User: My starting design is a 64-residue minibinder against a putative pre-16S rRNA nuclease.

Target: MTILAFDFGIKKIGVAIGQTITNTATILNPIQAKNGVPERNSLKKIFKEWNPKYVIIGLPLNLNGKKQKITYKTIKFAKYIRENFLVNIELHDERFTTVEAKLQLIHKYKKKSLIKKIDSLSAVIILESWLCKLTVKNKLKYGF

Starting design: MSERERRLRTIREEYREGREFLGRLQKYKEREPGSREPTEKYMRKQRRKLREMEEEYRRLMAAA

This is the structural model for those sequences.
């Protein structure tokens, strides 16, 4: 199944796409935003183009689990997606993404001169973290 | 339905979905030249997985 992920930001929203058969994700072009309001036509194009069955949105929390100003804007974005595209949404806690996983992806993209796509790198990390959780859950369920 | 028949059905469904996704990646690559390299690399991963599914399908069909 096809999964879309967002890393919300007030000026840019990072975007990644993936599929469960590979358990990996790739970057897409970020969406421009004005004060947390996404460019509407860009968002519609992504959903029409990819037709995802599921959407993952990173939930930015303080390390102690408290909500930030950006957290409330992220929740508003998630509600907008649900209401306008009628898709299942999961908010994914970003505090548990490993530093090592982030460093490996940054190194990979830096080597390929893809640094101008780095805004969408966090969306890849979010989606691959979620895909990893799904794989572990299936292993426990089926006794791997 | 048998375990073999269930696996064959699952492979057909996943293969069709994987082919559709590969087609969408191709269109994105053509439309977004700034994303060509990472998209093409990701497409190679998809193609490898689809070939593995084709091989498994043939093995299951031959075991009948």
């Amino acid at each position: 199944m096809t999964i879309l992920a967002f890393d919300f930001g007030i000026k840019k929203i990072g975007v990644a796409i993936g599929q469960t058969i590979t358990n990996t994700a790739t970057i897409l072009n970020p969406i421009q935003a004005k004060n947390g309001v996404p460019e509407r036509n860009s968002l519609k194009k992504i959903f029409k183009e990819w037709n995802p069955k599921y959407v993952i949105i990173g939930l930015p929390l303080n390390l102690n689990g408290k909500k930030q100003k950006i957290t409330y804007k992220t929740i508003k974005f998630a509600k907008y997606i649900r209401e306008n595209f009628l898709v299942n949404i999961e908010l994914h806690d970003e505090r548990f993404t490993t530093v090592e996983a982030k460093l490996q992806l940054i190194h990979k993209y830096k080597k390929k001169s893809l640094i101008k796509k780095i805004d969408s790198l966090s969306a890849v990390i979010i989606l691959e973290s979620w895909l990893c959780k799904l794989t572990v859950k299936n292993k426990l369920k089926y006794g791997f | 339905m048998s375990e073999r028949e269930r696996r064959l059905r699952t492979i057909r469904e996943e293969y069709r979905e994987g082919r559709e996704f590969l087609g969408r990646l191709q269109k994105y690559k053509e439309r977004e030249p700034g994303s060509r390299e990472p998209t093409e690399k990701y497409m190679r991963k998809q193609r490898r997985k689809l070939r593995e599914m084709e091989e498994e399908y043939r093995r299951l069909m031959a075991a009948a």

How does it sit on the target?

Expert: All structures and binding outcomes here are computed, not measured. From the binder's first helix, Phe21, Leu25 and Tyr28 gather around target Trp50, while Arg31 forms a salt bridge with target Glu49. From its second helix, Tyr42 lies along the target strand from Thr24 to Thr26. Each mutant is compared with the reference, the best design so far.

User: Any binding benefit from S35P+K41E+Q46K?

Expert: No predicted benefit and no real harm, so the reference stays. Binder residue 35 trades a hydrogen bond to target Lys117 for packing against Leu114. Binder Glu41 removes a positive charge near target Lys112 but finds no lasting partner, and Lys46 bonds to the backbone of target Thr22 and Asn23. The pose shifts, and gains and losses may cancel.

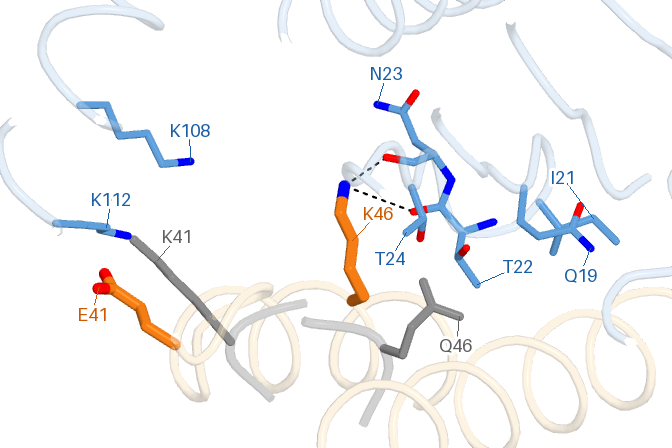
Q46K and K41E near target Thr22, Asn23 and Lys112, with old side chains gray, new ones orange and target residues blue. Dashes in these pictures mark polar contacts in a single prediction; the text follows the consensus of the predictions, so the two can differ.

User: If Y42E were adopted, would it be worth keeping?

Expert: No, predicted binding declines sharply. Binder Tyr42 covers target Thr24, Ala25 and Thr26 and hydrogen-bonds to the Thr24 backbone. Glutamate offers only a hydrogen bond to Thr24, probably a poor exchange for a broad ring.

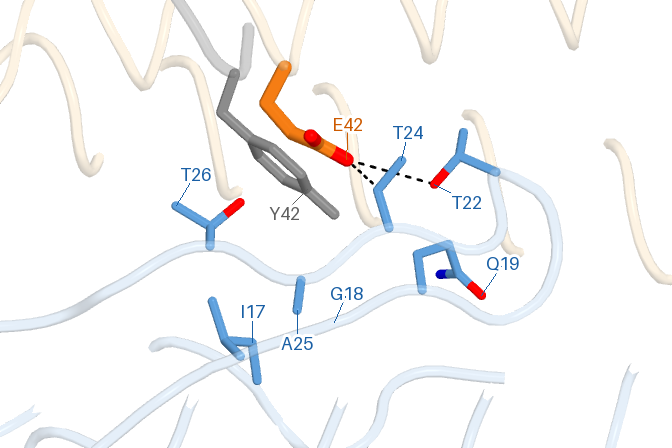
Y42E beside target Thr24, Ala25 and Thr26.

User: Is binding better after Y42L, or not?

Expert: It's predicted to be worse. Binder Leu42 still touches target Thr24 and Thr26 but loses Ala25 and the backbone bond. Despite new hydrogen bonds elsewhere, a smaller hydrophobic side chain seems to replace tyrosine only partly.

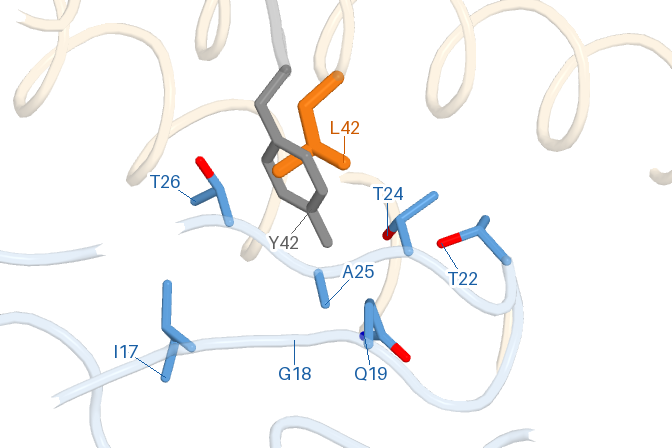
Y42L with target Thr24, Ala25 and Thr26.

User: Does the F21R+R31L+E32R mutant represent an improvement?

Expert: No, a large predicted regression. In the reference, binder Phe21 nestles against target Thr2, Ile17, Gly18, Gln19 and Trp50, Arg31 pairs with target Glu49, and Glu32 bonds to target Asn29. The mutant cannot be placed reliably, and no single change can be blamed.

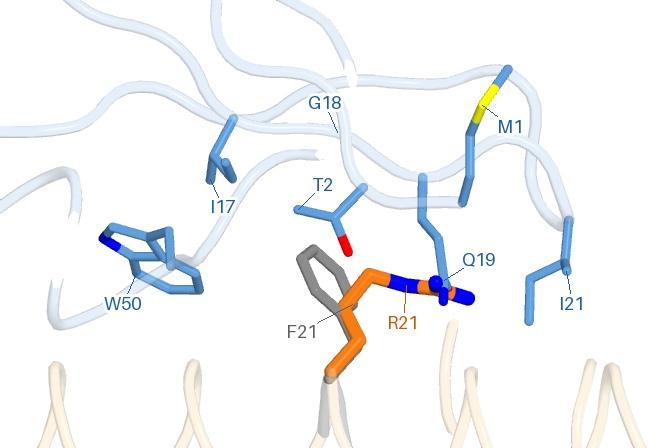
F21R, laid onto the earlier design's pose, near target Ile17, Gln19 and Trp50.

User: Is F21I likely to make the binder stickier?

Expert: No, it's predicted to be far less sticky. The binder adopts a different pose, with Ile21 against target Thr22 and Thr24 instead of the patch beside Trp50. Branched isoleucine may fit that patch poorly, hydrophobic though it is.

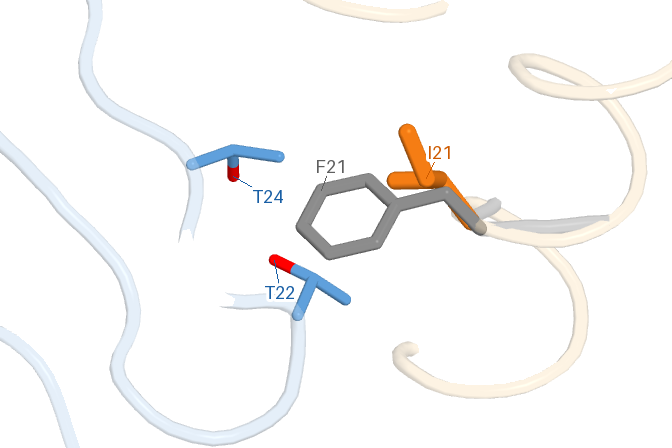
F21I by target Thr22 and Thr24, with the old binder laid onto the new pose.

User: Is Y28F+R31L+E37N something I'd regret ordering?

Expert: Probably; computed binding gets much worse. The changes remove the hydroxyl of binder Tyr28, a residue that bonds to the target Asn29 backbone, and the charge that pairs with target Glu49. Binder Glu37 has no stable contact to lose. With no trustworthy pose, the cause stays uncertain.

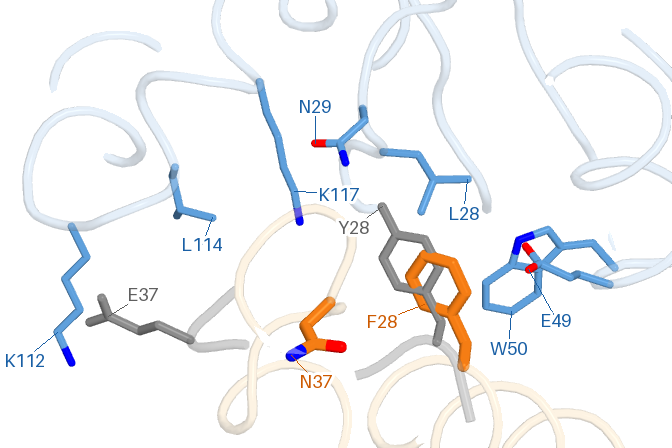
Y28F and E37N with target Asn29, Trp50 and Lys112.

User: Any binding benefit from Y28A?

Expert: None. It's a major predicted liability, and no dependable pose emerges. Binder Tyr28 rests on target Leu28 and Trp50 while bonding to the Asn29 backbone; alanine is presumably too short for either job.

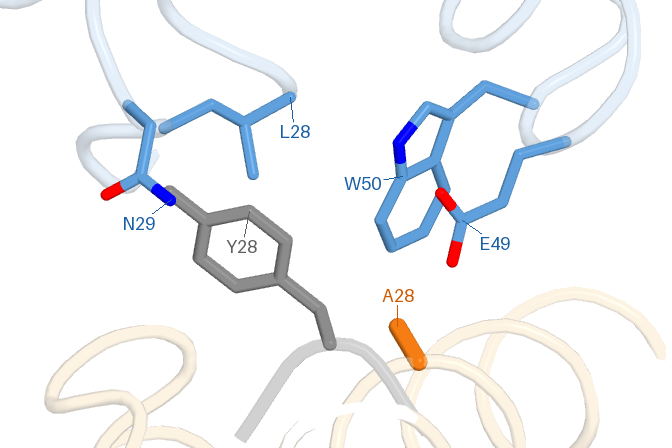
Y28A near target Leu28, Asn29 and Trp50.

User: Would Y28R be worth keeping for binding purposes?

Expert: No, modelled binding falls steeply, and the binder's placement is again uncertain. Arginine has length, but a flexible, charged chain probably cannot stand in for a ring against target Leu28 and Trp50.

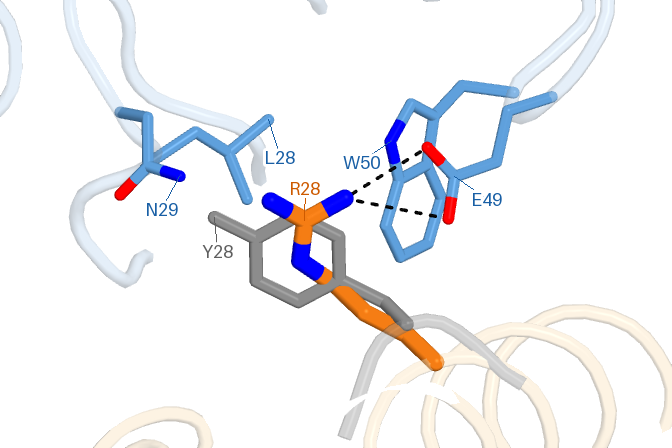
Y28R beside target Leu28, Glu49 and Trp50.

User: Is binding better after Y28W, or not?

Expert: No, the prediction is worse. Binder Trp28 keeps the packing against target Leu28 and Trp50 but loses the Asn29 backbone bond, and binder Gln46 loses its bond to target Thr22. An aromatic ring appears to supply only part of what tyrosine does.

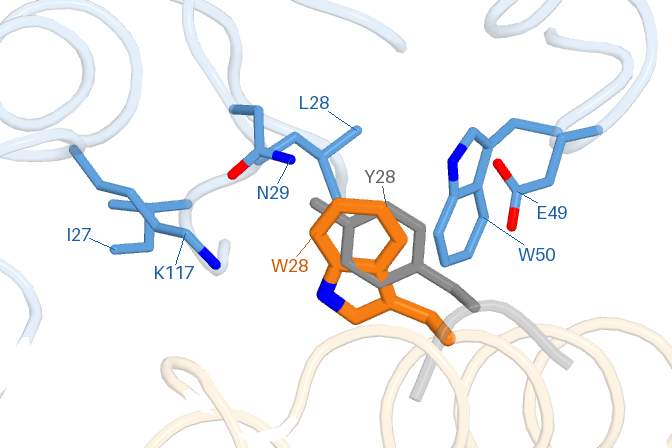
Y28W among target Leu28, Asn29 and Trp50.

User: Does Y42F represent an improvement in binding?

Expert: No, a predicted regression. Binder Phe42 still covers target Thr24, Ala25 and Thr26, but the bond to the Thr24 backbone disappears. That suggests the hydroxyl is useful in this setting.

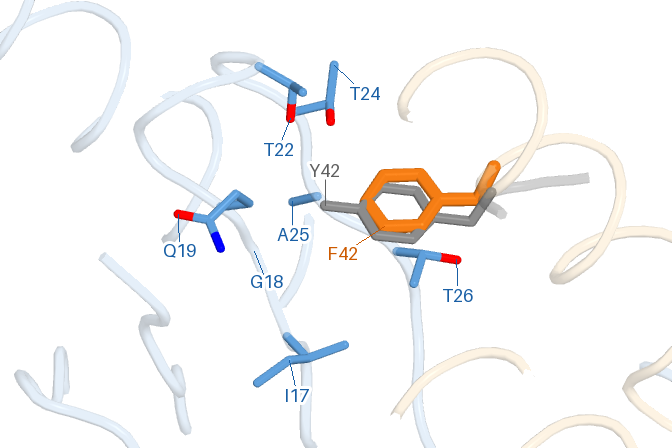
Y42F alongside target Thr24, Ala25 and Thr26.

User: Is S35Y likely to make the binder stickier?

Expert: Yes, it's expected to be stickier, and this mutant becomes the reference. Binder Ser35 only hydrogen-bonds to target Lys117. Tyr35 spreads over target Ile27, Leu28, Asn29 and Lys117 and bonds to Asn29, so it probably helps by covering surface that serine cannot reach.

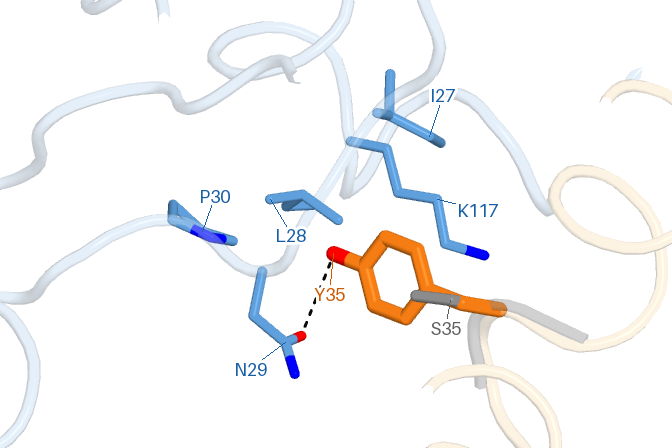
S35Y with target Ile27, Leu28, Asn29 and Lys117.

User: Would I regret ordering F21K, binding-wise?

Expert: Probably; predicted binding gets far worse. As with isoleucine, the pose changes, and binder Lys21 ends up on target Thr22 and Thr24. The patch that phenylalanine occupies, by target Ile17 and Trp50, may tolerate a charge poorly.

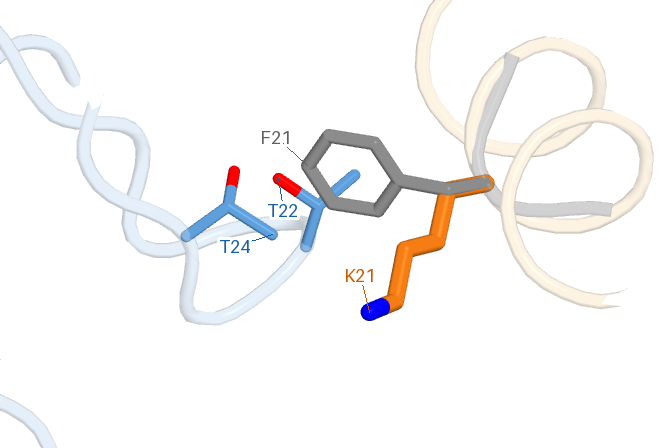
F21K by target Thr22 and Thr24, with the old binder superimposed on the new pose.

User: Any binding benefit from Y28T?

Expert: None; it's a large computed loss. Binder Thr28 merely grazes target Glu49 and Trp50, giving up tyrosine's packing and its bond to the Asn29 backbone. A hydroxyl on so short a side chain apparently lacks the reach.

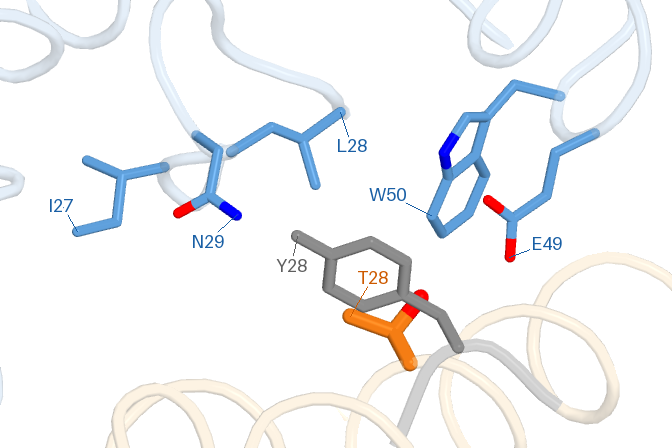
Y28T near target Asn29, Glu49 and Trp50.

User: If E17D were adopted, would it be worth keeping?

Expert: Yes, predicted binding improves, so it joins S35Y in the reference. Binder residue 17 loses its bond to the target Met1 backbone, while its own backbone still bonds to target Gln19. Elsewhere, binder Pro38, Lys41 and Tyr42 gain packing against target Tyr109, Lys108 and Gly18, respectively. The local contacts don't explain the gain; perhaps the shorter side chain lets the binder settle closer.

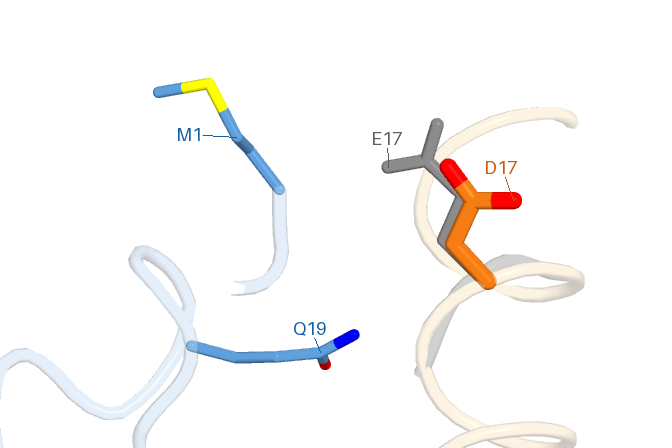
E17D beside target Met1 and Gln19.

User: Is binding better after F21Q+Y42F+Q46L, or not?

Expert: Better, yes, as modelled, and all three changes enter the reference. Binder Gln21 exchanges phenylalanine's broad packing for hydrogen bonds to target Gln19 and the Gly18 backbone. Binder Phe42 loses tyrosine's hydrogen bonds but stays on target Thr24 to Thr26. Binder Leu46 packs against target Gln19, where glutamine makes a hydrogen bond, and still touches Ile21 and Thr22. Binder Asp17 also gains bonds to the backbone of target Met1 and Thr2.

Polar and nonpolar roles seem to be redistributed around target Gln19. No single change earns the credit, particularly as Y42F alone scores worse in the starting design.

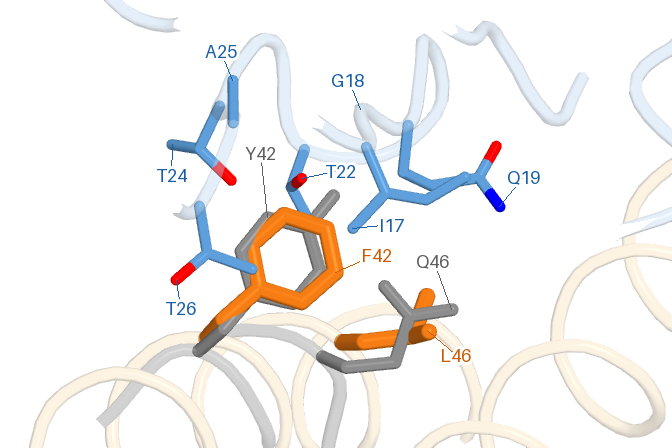
Y42F and Q46L with target Gln19, Thr22 and Thr24.

User: Does E32S represent an improvement?

Expert: No; predicted binding is about the same, and the reference keeps Glu32. That binder loop residue hydrogen-bonds to target Asn29, which serine only brushes. The bond seems dispensable, possibly because binder Tyr35 also engages that asparagine.

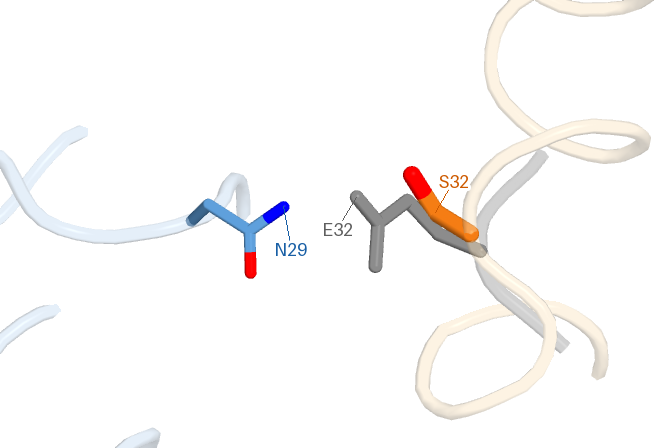
E32S next to target Asn29.

User: Is D17S+Y28T+P38L likely to make the binder stickier?

Expert: No, it's predicted to be much less sticky, with no reliable pose. In the reference, binder Asp17 bonds to target Met1, Thr2 and Gln19, Tyr28 rests on target Leu28 and Trp50, and Pro38 touches target Leu114. Y28T is a plausible culprit given its effect alone, though the other changes may contribute.

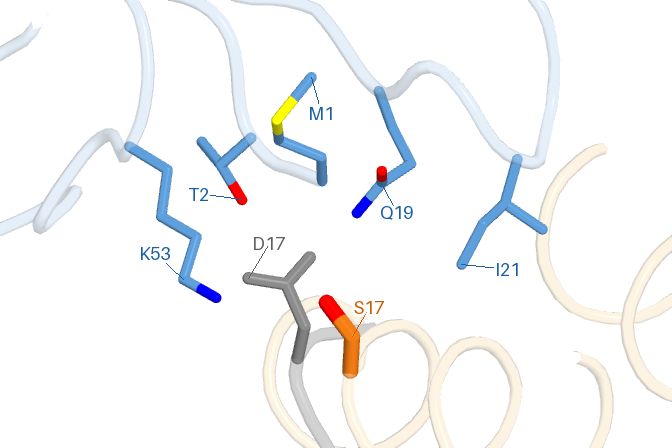
D17S near target Met1, Thr2 and Gln19.

User: Which design comes out best overall?

Expert: The one carrying E17D+F21Q+S35Y+Y42F+Q46L. It is predicted to bind far better than the start, with a confidently modelled interface.

Final design: MSERERRLRTIREEYRDGREQLGRLQKYKEREPGYREPTEKFMRKLRRKLREMEEEYRRLMAAA

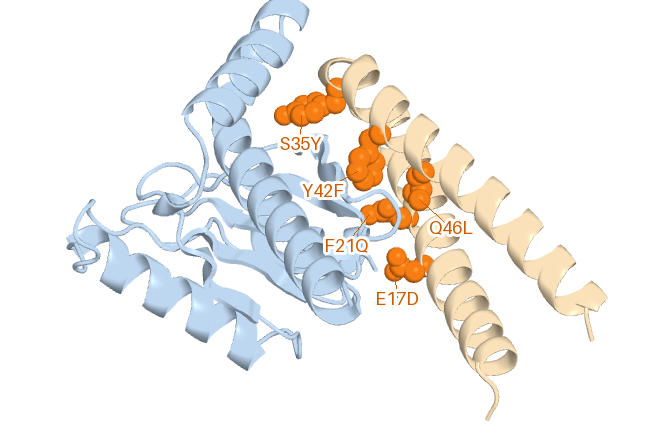
The whole final complex, with the target pale blue, the binder pale orange and side chains that differ from the start as orange spheres.

User: What does this target want from a binder?

Expert: The predictions favor tyrosine at binder position 28, combining a ring against target Leu28 and Trp50 with a bond to the Asn29 backbone. They favor another tyrosine at binder position 35, covering target Ile27 to Asn29, and an aromatic ring at binder position 42, along target Thr24 to Thr26. At binder position 17, near target Met1 and Gln19, aspartate is preferred to glutamate.

Binder positions 21, 42 and 46 are best treated as a set: hydrogen-bonding Gln21 with nonpolar Phe42 and Leu46 is favored over the original trio. The predictions argue against replacing binder Tyr28, even with tryptophan, against isoleucine or lysine at 21, and against giving up the ring at 42, especially for glutamate.